Nanobody edits at the surface of a triacylglycerol lipase

The binder covers a surface of short helical stretches and loops on a triacylglycerol lipase from Strongyloidea. Part of this surface is rich in proline, leucine and phenylalanine, and beside it runs a loop with polar and charged side chains. The binder is a 124-residue nanobody that meets the site with its framework and its three variable loops, CDR1, CDR2 and CDR3.

Target sequence: MLPSFALFSLLTFAGADFSPSFNAFLAGTYGKAFADRMARRDIGGHGSFGGGDHQEGFRTSCTTSRNIGARHHKHSRENGWKESEVYATTYGDGGKTPAPLVDMKCDYVKQVRWLIQAVAEFTKRRVDVIGYSMGSPVARKAILGGRCVDTGEALGPRLTALIDTFVSVAGANHGSFLCLVPFPGACNLINGLSCHSQFILNINKRQRYEGLHIYSIYSPQDDKVGHRNACGELTSSIAGSDQEFQVKMPK

Starting nanobody: QVQLQESGGGLVQAGGSLRLSCTVSGRTDGIILMGWFRQAAGKGREFVAAMFVSSGSTYHTDSVKGRFTISKDSAKNTMYLQMNSLKPEDTAVYYCAHLRLDYDGDGSKGTVNWGQGTQVTVSS

Folding the sequences together gives this model.
């Protein structure tokens, strides 16, 4: 039997990977190429990690970030989330591309969407999804489905029924104050964090699709995505959420 | 009040060099990003180079990597763009910009300030 979630998370920090049982599930169900792609072994220590045996009374969480290694583990603990079964994946190149040049590509949305589906199937439960910063709008699009705004590729139907609780943490749900400056990647009008990009408009056109319970955690002192976006709107707000929590964030 | 002023533009032969300067007057606190953008005739304003103040990290658009270098002199409140190996396609009005983050009772709020622009013309 694999170690508990807490011990596994600490041990896998030194070498990113999913648990042996989840890797076996991925390979057995979807093939080795898919398992390798989900594990993001292509980016080494910034790759995917997590998983373990499902136990009664524990919640299963999926989380996503542009770079999920040590920073993601610290952030989860510093925000007081219970140590529970966690599955994490990196969309993109693990932080190699500078943030102002990163947009929300269809491949990133698909990576997160595949993780949600695979974890729900493996655990036989609805999952909790935690999105940090840009990972929040990416995860919201992954759940929403439909078509990718950049490529037109079909994603499929909503995954809402698979999600118990969606939590946005400092999420760039309405874009970012960085887009007061027209960076070509992060601030483009298709899939950037411009307040009215097609991506931002698409994810905010509908309400309540993110899960059974929807929360946003933010700080008015946020210096990464900002409290208000380039259009003066509250950056992290999710229309129709069950509650939005203001917290004091260390700088 | 914050004002940005570019200088150092002009006419130069292909292969030549120029150094653009951007000097800020007024408030200088809270600047998180400094950048250069350019606009050629009939085109939109495009990103050239940027520096994040706290990390010192710099970013350049691909067409200028290895030729242009962004830098700053904090004592003079001045940002520079060193442009080497200039090409006719670098001809444009060059703008500097500062992105500031302020904090008030409502929380963090971003503000951008743009310079007036300086013409760079590269003759073949």
């Amino acid at each position: 039997m694999l170690p508990s979630f807490a011990l596994f998370s600490l041990l896998t920090f030194a070498g990113a990977d999913f648990s042996p049982s989840f890797n076996a599930f991925l390979a057995g169900t979807y093939g080795k190429a898919f398992a390798d792609r989900m594990a993001r072994r292509d980016i080494g220590g910034h790759g995917s990690f997590g998983g373990g045996d499902h136990q009664e009374g524990f919640r299963t969480s999926c989380t996503t970030s542009r770079n999920i290694g040590a920073r993601h583990h610290k952030h989860s603990r510093e925000n007081g989330w219970k140590e529970s079964e966690v599955y994490a994946t990196t969309y993109g190149d693990g932080g190699k591309t500078p943030a102002p040049l990163v947009d929300m590509k269809c491949d990133y949305v698909k990576q997160v969407r595949w993780l949600i589906q695979a974890v729900a199937e493996f655990t036989k439960r609805r999952v909790d999804v935690i999105g940090y910063s840009m990972g929040s709008p990416v995860a919201r699009k992954a759940i929403l489905g439909g078509r990718c705004v950049d490529t037109g590729e079909a994603l499929g139907p909503r995954l809402t029924a698979l999600i118990d609780t969606f939590v946005s943490v400092a999420g760039a749900n309405h874009g970012s104050f960085l887009c007061l400056v027209p960076f070509p990647g992060a601030c483009n009008l298709i899939n950037g964090l411009s307040c009215h990009s097609q991506f931002i408009l698409n994810i905010n056109k509908r309400q309540r699709y993110e899960g059974l319970h929807i929360y946003s955690i933010y700080s008015p002192q946020d210096d990464k995505v900002g409290h208000r976006n380039a259009c003066g709107e509250l950056t992290s707000s999710i229309a129709g959420s069950d509650q939005e929590f203001q917290v004091k964030m260390p700088k | 009040q914050v004002q940005l002023q570019e200088s150092g533009g002009g006419l130069v032969q292909a292969g030549g060099s120029l150094r653009l300067s951007c000097t800020v007057s007024g408030r200088t606190d809270g600047i998180i990003l400094m950048g250069w953008f350019r606009q050629a005739a009939g085109k939109g304003r495009e990103f050239v180079a940027a520096m994040f103040v706290s990390s010192g990290s710099t970013y350049h658009t691909d067409s200028v990597k290895g030729r242009f270098t962004i830098s700053k002199d904090s004592a003079k409140n001045t940002m520079y763009l060193q442009m080497n190996s200039l090409k006719p396609e670098d001809t444009a009005v060059y703008y500097c910009a500062h992105l500031r983050l302020d904090y008030d009772g409502d929380g963090s709020k971003g503000t951008v300030n743009w310079g007036q622009g300086t013409q760079v013309t590269v003759s073949s």

Nothing here is measured in a laboratory: every structure and every outcome is a computed prediction. Residues are numbered sequentially along each chain, not by an antibody scheme. Each candidate is made from, and compared with, the parent sequence, meaning the best design so far. All edits are in the binder.

1. Thr111 in CDR3 only grazes target Leu180. Were the binder to carry T111F, how would it fare? Likely better than the parent sequence, and the edit is kept. Phe111 also just brushes Leu180, while binder Trp114 gains contact with target Val181. The benefit may be indirect, since the contacts at position 111 do not explain it.

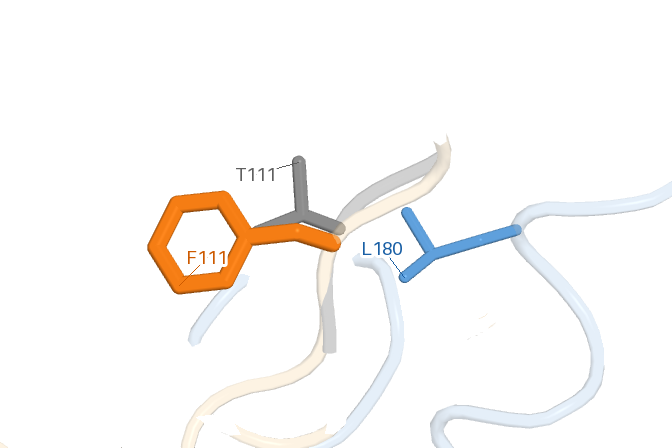
T111F beside target Leu180, with the old side chain gray, the new one orange and the target blue. Only one of the repeated predictions is pictured each time, with dashes for its possible hydrogen bonds; a bond that most other predictions lack is treated as absent in the text.

2. Leu99 in CDR3 nestles against target Phe177, Leu178 and Leu180. Is the L99W candidate a stronger binder? No, it is predicted to be much weaker, and Leu99 stays. The candidate cannot be placed reliably on the target. Tryptophan is probably too bulky for the space that leucine fills.

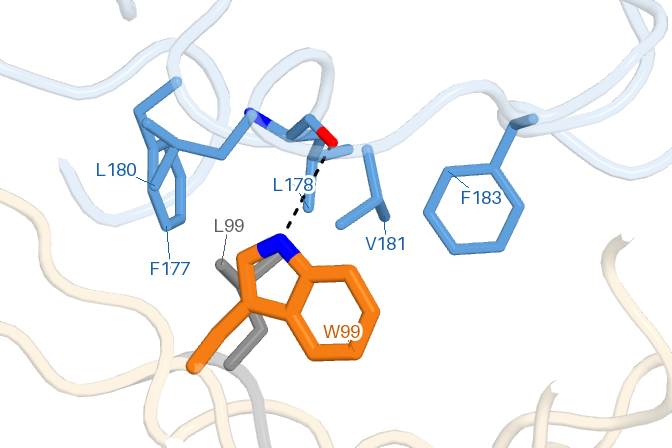
L99W among target Phe177, Leu178, Leu180, Val181 and Phe183.

3. Binder Phe111 has only glancing contact with target Leu180. Does binding drop with F111S? Yes, predicted binding drops sharply, and Phe111 stays. Ser111 has no lasting contact and the binder shifts. Some new contacts form, but binder Ile32, Phe52 and Leu101 lose target Phe177, Pro100 and Asp223, respectively. A larger hydrophobic residue here may help hold CDR3 in shape.

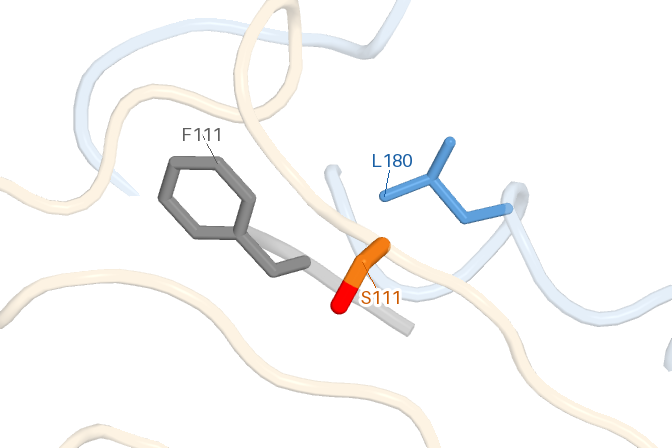
F111S beside target Leu180.

4. Ser108 in CDR3 hydrogen-bonds to the backbone of target Pro220, Asp222 and His227. What is the expected effect of S108D? It is expected to diminish binding greatly and is discarded. Asp108 rests against His227 without those bonds, and binder Leu101, Tyr103 and Asp106 also lose contacts with this loop. Unlike serine's hydroxyl, a carboxylate cannot donate a hydrogen bond to backbone carbonyls, which may explain the loss.

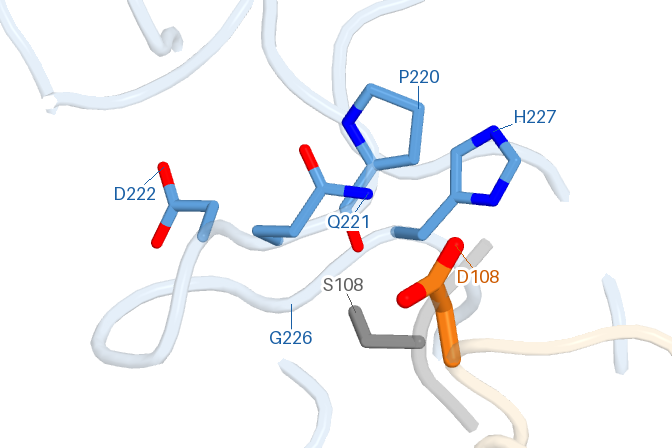
S108D near target Pro220, Gln221, Asp222 and His227.

5. Gly110 in CDR3 lightly brushes target Phe177 and Leu180. Which way does affinity move with G110S? Steeply downward in the prediction, so the parent sequence stands. No dependable bound structure emerges to show why. Serine may disturb the loop's conformation or put a hydroxyl against a nonpolar surface.

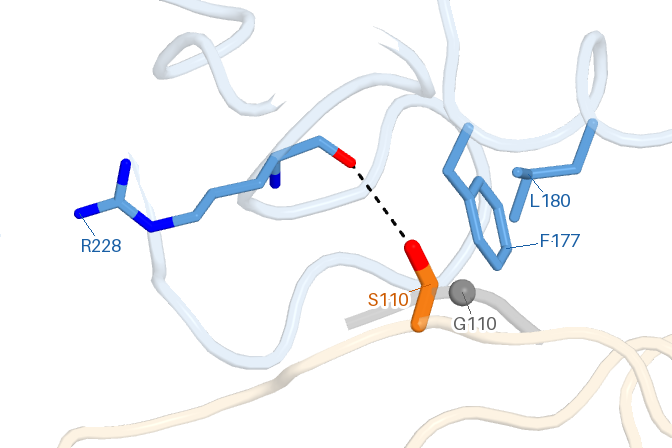
G110S near target Phe177, Leu180 and Arg228.

6. Phe52 in CDR2 lies against target Pro100 and Leu178, and Asp106 in CDR3 makes a backbone hydrogen bond to target His227. How would a binder carrying F52R/D106R fare? Likely far worse, and neither edit is kept. Its placement on the target is uncertain. Lost aromatic packing or a charge reversal near target Arg228 could be responsible, but the two cannot be separated.

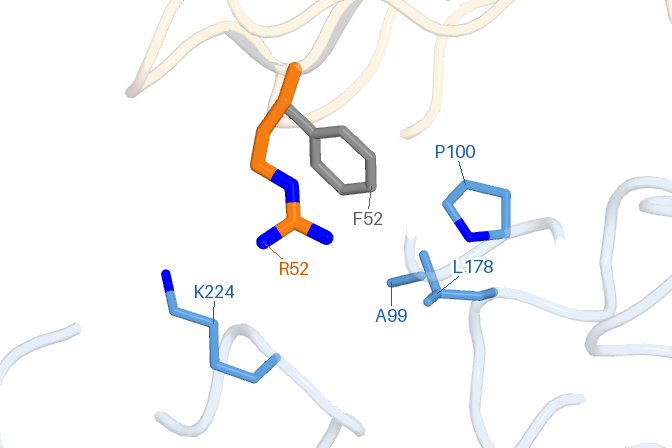
F52R laid onto the earlier design's pose, near target Ala99, Pro100, Leu178 and Lys224.

7. Tyr59 in CDR2 rests on target Pro98 and Pro100. Does Y59R make a stronger binder? No, a much weaker one is predicted, and Tyr59 stays. The model finds no convincing arrangement for the complex. Aromatic rings sit well against proline rings, and a flexible, charged arginine is probably a poor substitute.

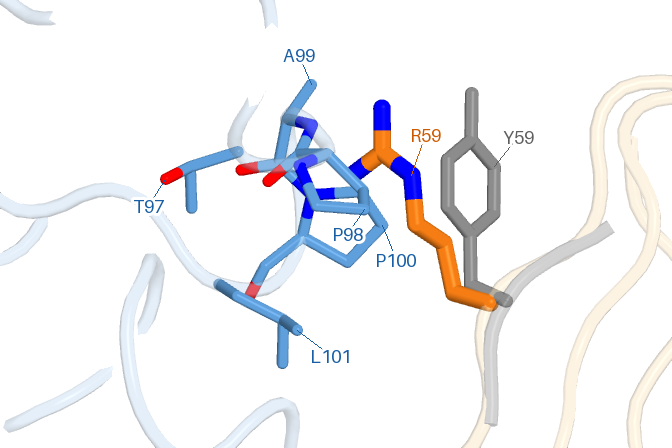
Y59R laid onto the earlier design's pose, near target Pro98, Pro100 and Leu101.

8. Binder Leu99 touches target Phe177, Leu178 and Leu180, while binder Ser108 bonds to the backbone of the target's polar loop. Does binding drop with L99M/S108M? Yes, computed binding falls a long way, and both edits are discarded. Met99 trades Leu180 for target Val181. Met108 makes backbone bonds with target Pro220 and His227 and touches Gln221, which binder Tyr103 no longer packs against. Losing the serine hydroxyl is a plausible cause, as with S108D, though Met99 may contribute.

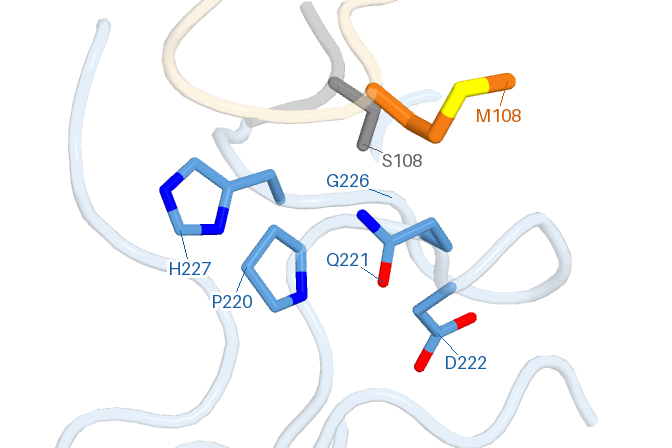
S108M near target Pro220, Gln221, Asp222 and His227.

9. Tyr103 in CDR3 leans on target Gln221 and hydrogen-bonds to its backbone. What should Y103Q do to binding? It is expected to diminish it, so Tyr103 stays. Gln103 makes no stable contact with the target. Although glutamine can form hydrogen bonds, it seems to lack the reach and flat surface that tyrosine offers.

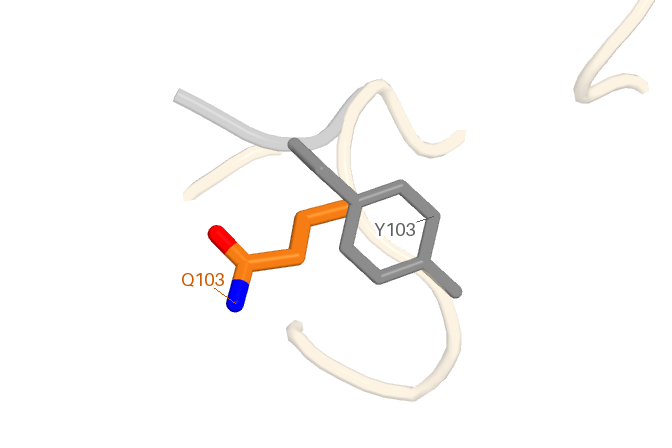
Y103Q with the old binder laid onto the new pose and no target residue close enough to draw.

10. Binder Gly110 still makes only faint contact with target Phe177 and Leu180. In which direction does G110P move affinity? Upward, by prediction, and Pro110 joins Phe111 in the parent sequence. Proline packs against both residues and target Arg228, although binder Asp106 and Ser108 lose hydrogen bonds to target His227 and binder Val112 loses target Val181. The ring probably adds nonpolar contact and stiffens the loop in a way serine could not.

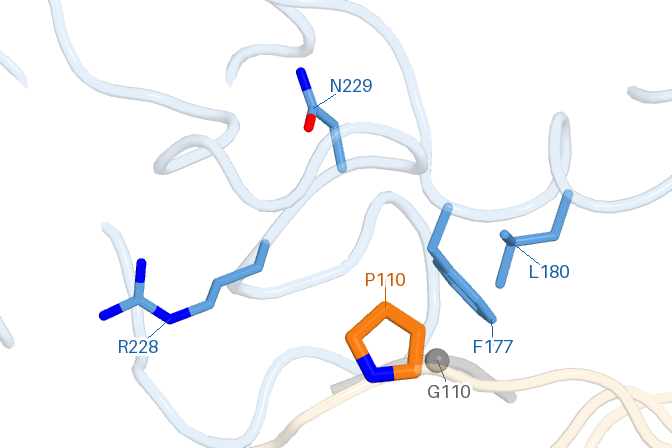
G110P near target Phe177, Leu180, Arg228 and Asn229.

11. With Pro110 in place, binder Tyr59 still lies on target Pro98 and Pro100. How would Y59R fare now? Likely worse than the parent sequence, and it is again discarded. Arg59 keeps Pro98 but loses Pro100, and binder Phe52 loses target Leu178. A setback in both backgrounds suggests that these prolines favor an aromatic partner.

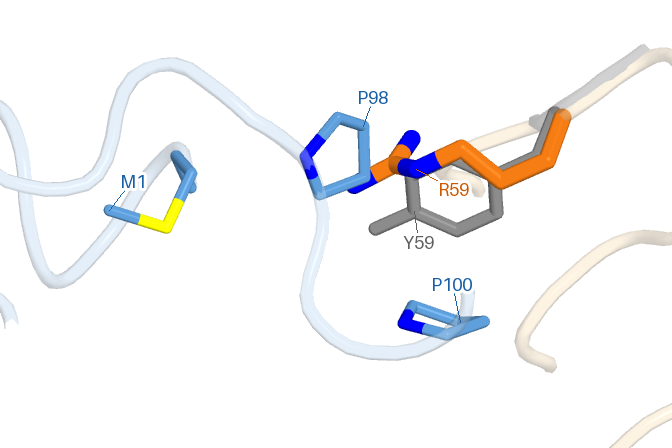
Y59R near target Met1, Pro98 and Pro100.

12. The binder's Leu101, in CDR3, sits against target Phe177 and Asp223. Is the L101R candidate a stronger binder? No, it is modelled as weaker, and leucine stays. Arg101 hydrogen-bonds to the backbone of target Pro220 but forms no salt bridge with Asp223. Binder Ser108 loses its own bonds to Pro220, and binder Tyr103 loses target Gln221. Arginine seems to give up packing while competing with its neighbors.

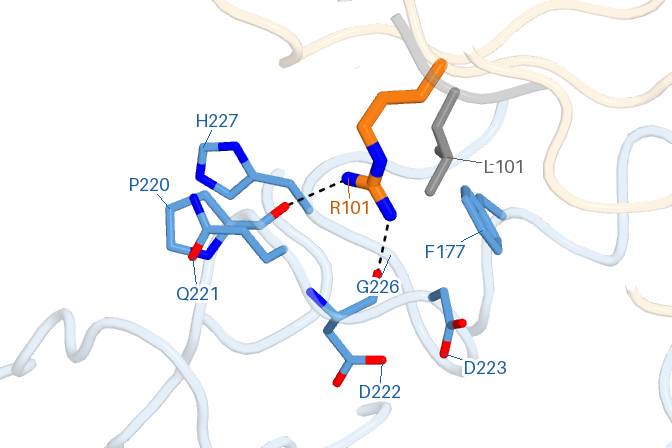
L101R near target Phe177, Pro220, Gln221 and Asp223.

13. Binder Leu101 contacts target Phe177 and Asp223, and binder Pro110 contacts target Phe177, Leu180 and Arg228. Does binding drop with L101F/P110I? Yes, it drops heavily in the prediction, and neither edit is kept. There is no trustworthy complex to inspect. Crowding around Phe177 and loss of proline's rigidity are both possible causes.

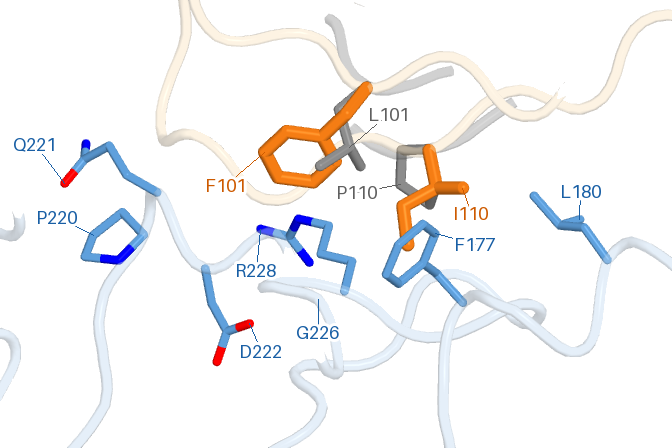
L101F/P110I laid onto the earlier design's pose, near target Phe177, Leu180, Pro220 and Arg228.

14. Binder Leu99 meets target Phe177, Leu178 and Leu180, and binder Tyr103 meets target Gln221. What effect is expected from L99V/Y103E? Binding is expected to diminish, so the parent sequence stands. Val99 touches Phe177 and target Val181 but neither leucine, and Glu103 has no steady partner. Binder Leu101 loses its packing, while binder Ser108 gains contact with target His227 and loses a bond to Pro220. Either shortened side chain could account for the decline.

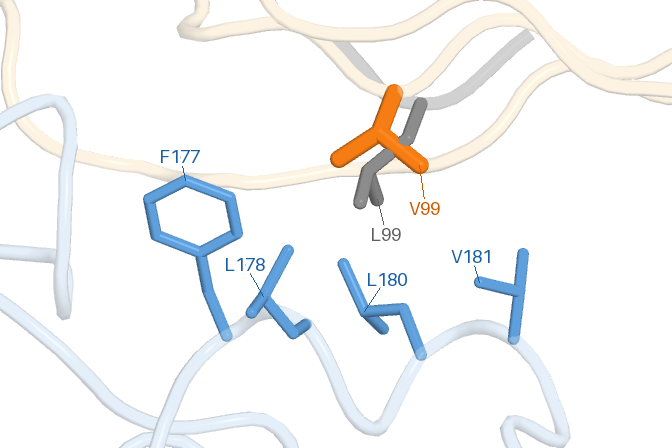
L99V among target Phe177, Leu178, Leu180 and Val181.

15. Ala50 in CDR2 presses against target Phe183. Which way does affinity go with A50N? Far downward, as computed, and Ala50 stays. The candidate has no well-defined position on the target. Asparagine is larger and polar, so it probably fits poorly where a methyl group meets an aromatic ring.

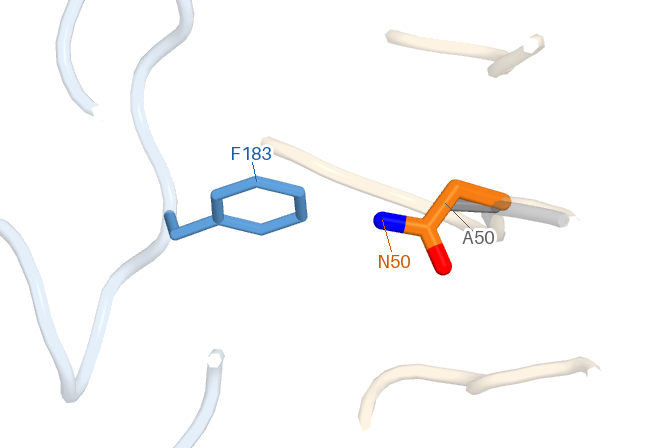
A50N laid onto the earlier design's pose, beside target Phe183.

16. Binder Tyr59 covers target Pro98 and Pro100, while binder Phe111 skims target Leu180. Were the binder to carry Y59F/F111I, how would it fare? Likely better, and both edits are kept. Phe59 retains the prolines and adds target Leu101 and Phe183, while Ile111 still only skims Leu180. Binder Phe37, Phe47 and Leu99 gain target Phe183, Leu101 and Val181, respectively, though binder Ala50, Phe52 and Ser108 give up some contact. Removing the hydroxyl may let the ring settle into the hydrophobic patch, but neither edit is tested alone.

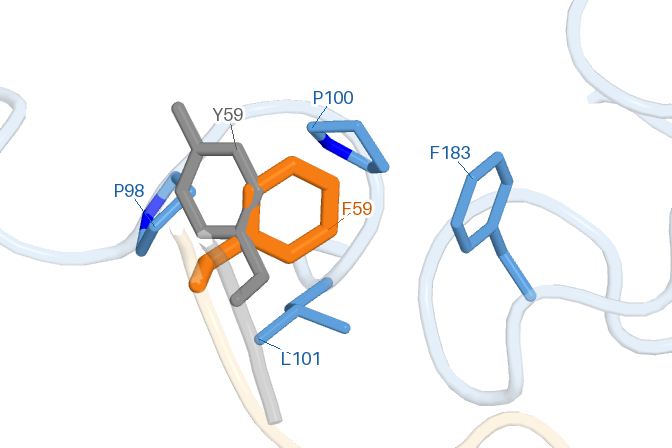
Y59F among target Pro98, Pro100, Leu101 and Phe183.

17. Ile32 in CDR1 lies against target Phe177 and Asp223. Is the I32K candidate a stronger binder? No, it is predicted to be about equivalent, and Ile32 stays. Lys32 loses Phe177 but keeps Asp223 and forms a salt bridge with it. The new charge pair may roughly offset the lost packing.

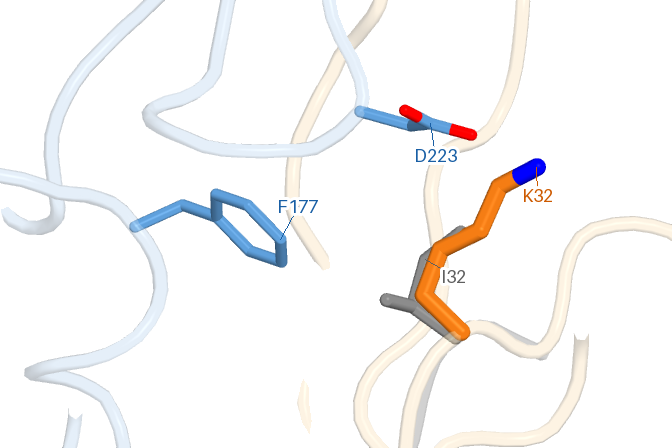
I32K beside target Phe177 and Asp223.

The best design overall is candidate 16, which carries Y59F/G110P/T111I relative to the start. It is predicted to bind far better than the starting nanobody, and its interface is modelled with confidence.

Final sequence: QVQLQESGGGLVQAGGSLRLSCTVSGRTDGIILMGWFRQAAGKGREFVAAMFVSSGSTFHTDSVKGRFTISKDSAKNTMYLQMNSLKPEDTAVYYCAHLRLDYDGDGSKPIVNWGQGTQVTVSS

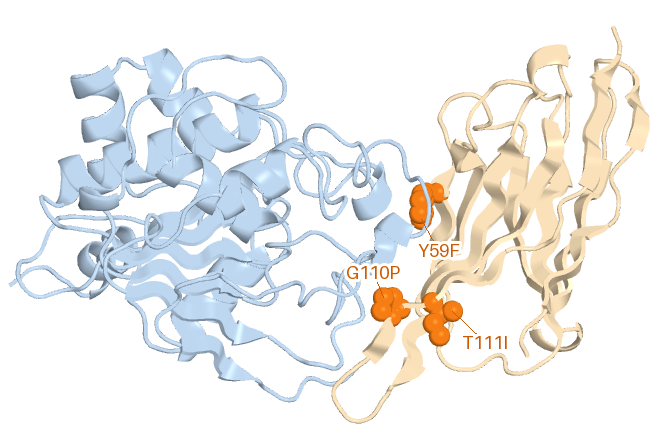
The whole final complex, with the target pale blue, the binder pale orange and the side chains that differ from the start as orange spheres.

Against this target, the predictions favor closely fitted nonpolar side chains over the stretch from target Phe177 to Pro184. Binder Leu33, Phe37, Phe47, Leu99, Pro110, Val112 and Trp114 cover it, with binder Ile32 and Leu101 spanning target Phe177 and Asp223. Among the residues tried, leucine is favored at binder positions 99 and 101, alanine at 50 and proline at 110. Target Pro98 and Pro100 suit an aromatic ring at binder position 59, and probably at 52. Position 111 appears to prefer a sizeable hydrophobic residue despite its slight contact.

At the polar loop, from target Pro220 to Arg228, the predictions favor a small hydrogen-bond donor, binder Ser108, together with the long aromatic side chain of binder Tyr103. They disfavor tryptophan at 99, polar replacements at 50, 110 and 111, and charged ones at 59, 101 and 108. The only new charge they tolerate is lysine at 32, which pairs with target Asp223 for no net gain.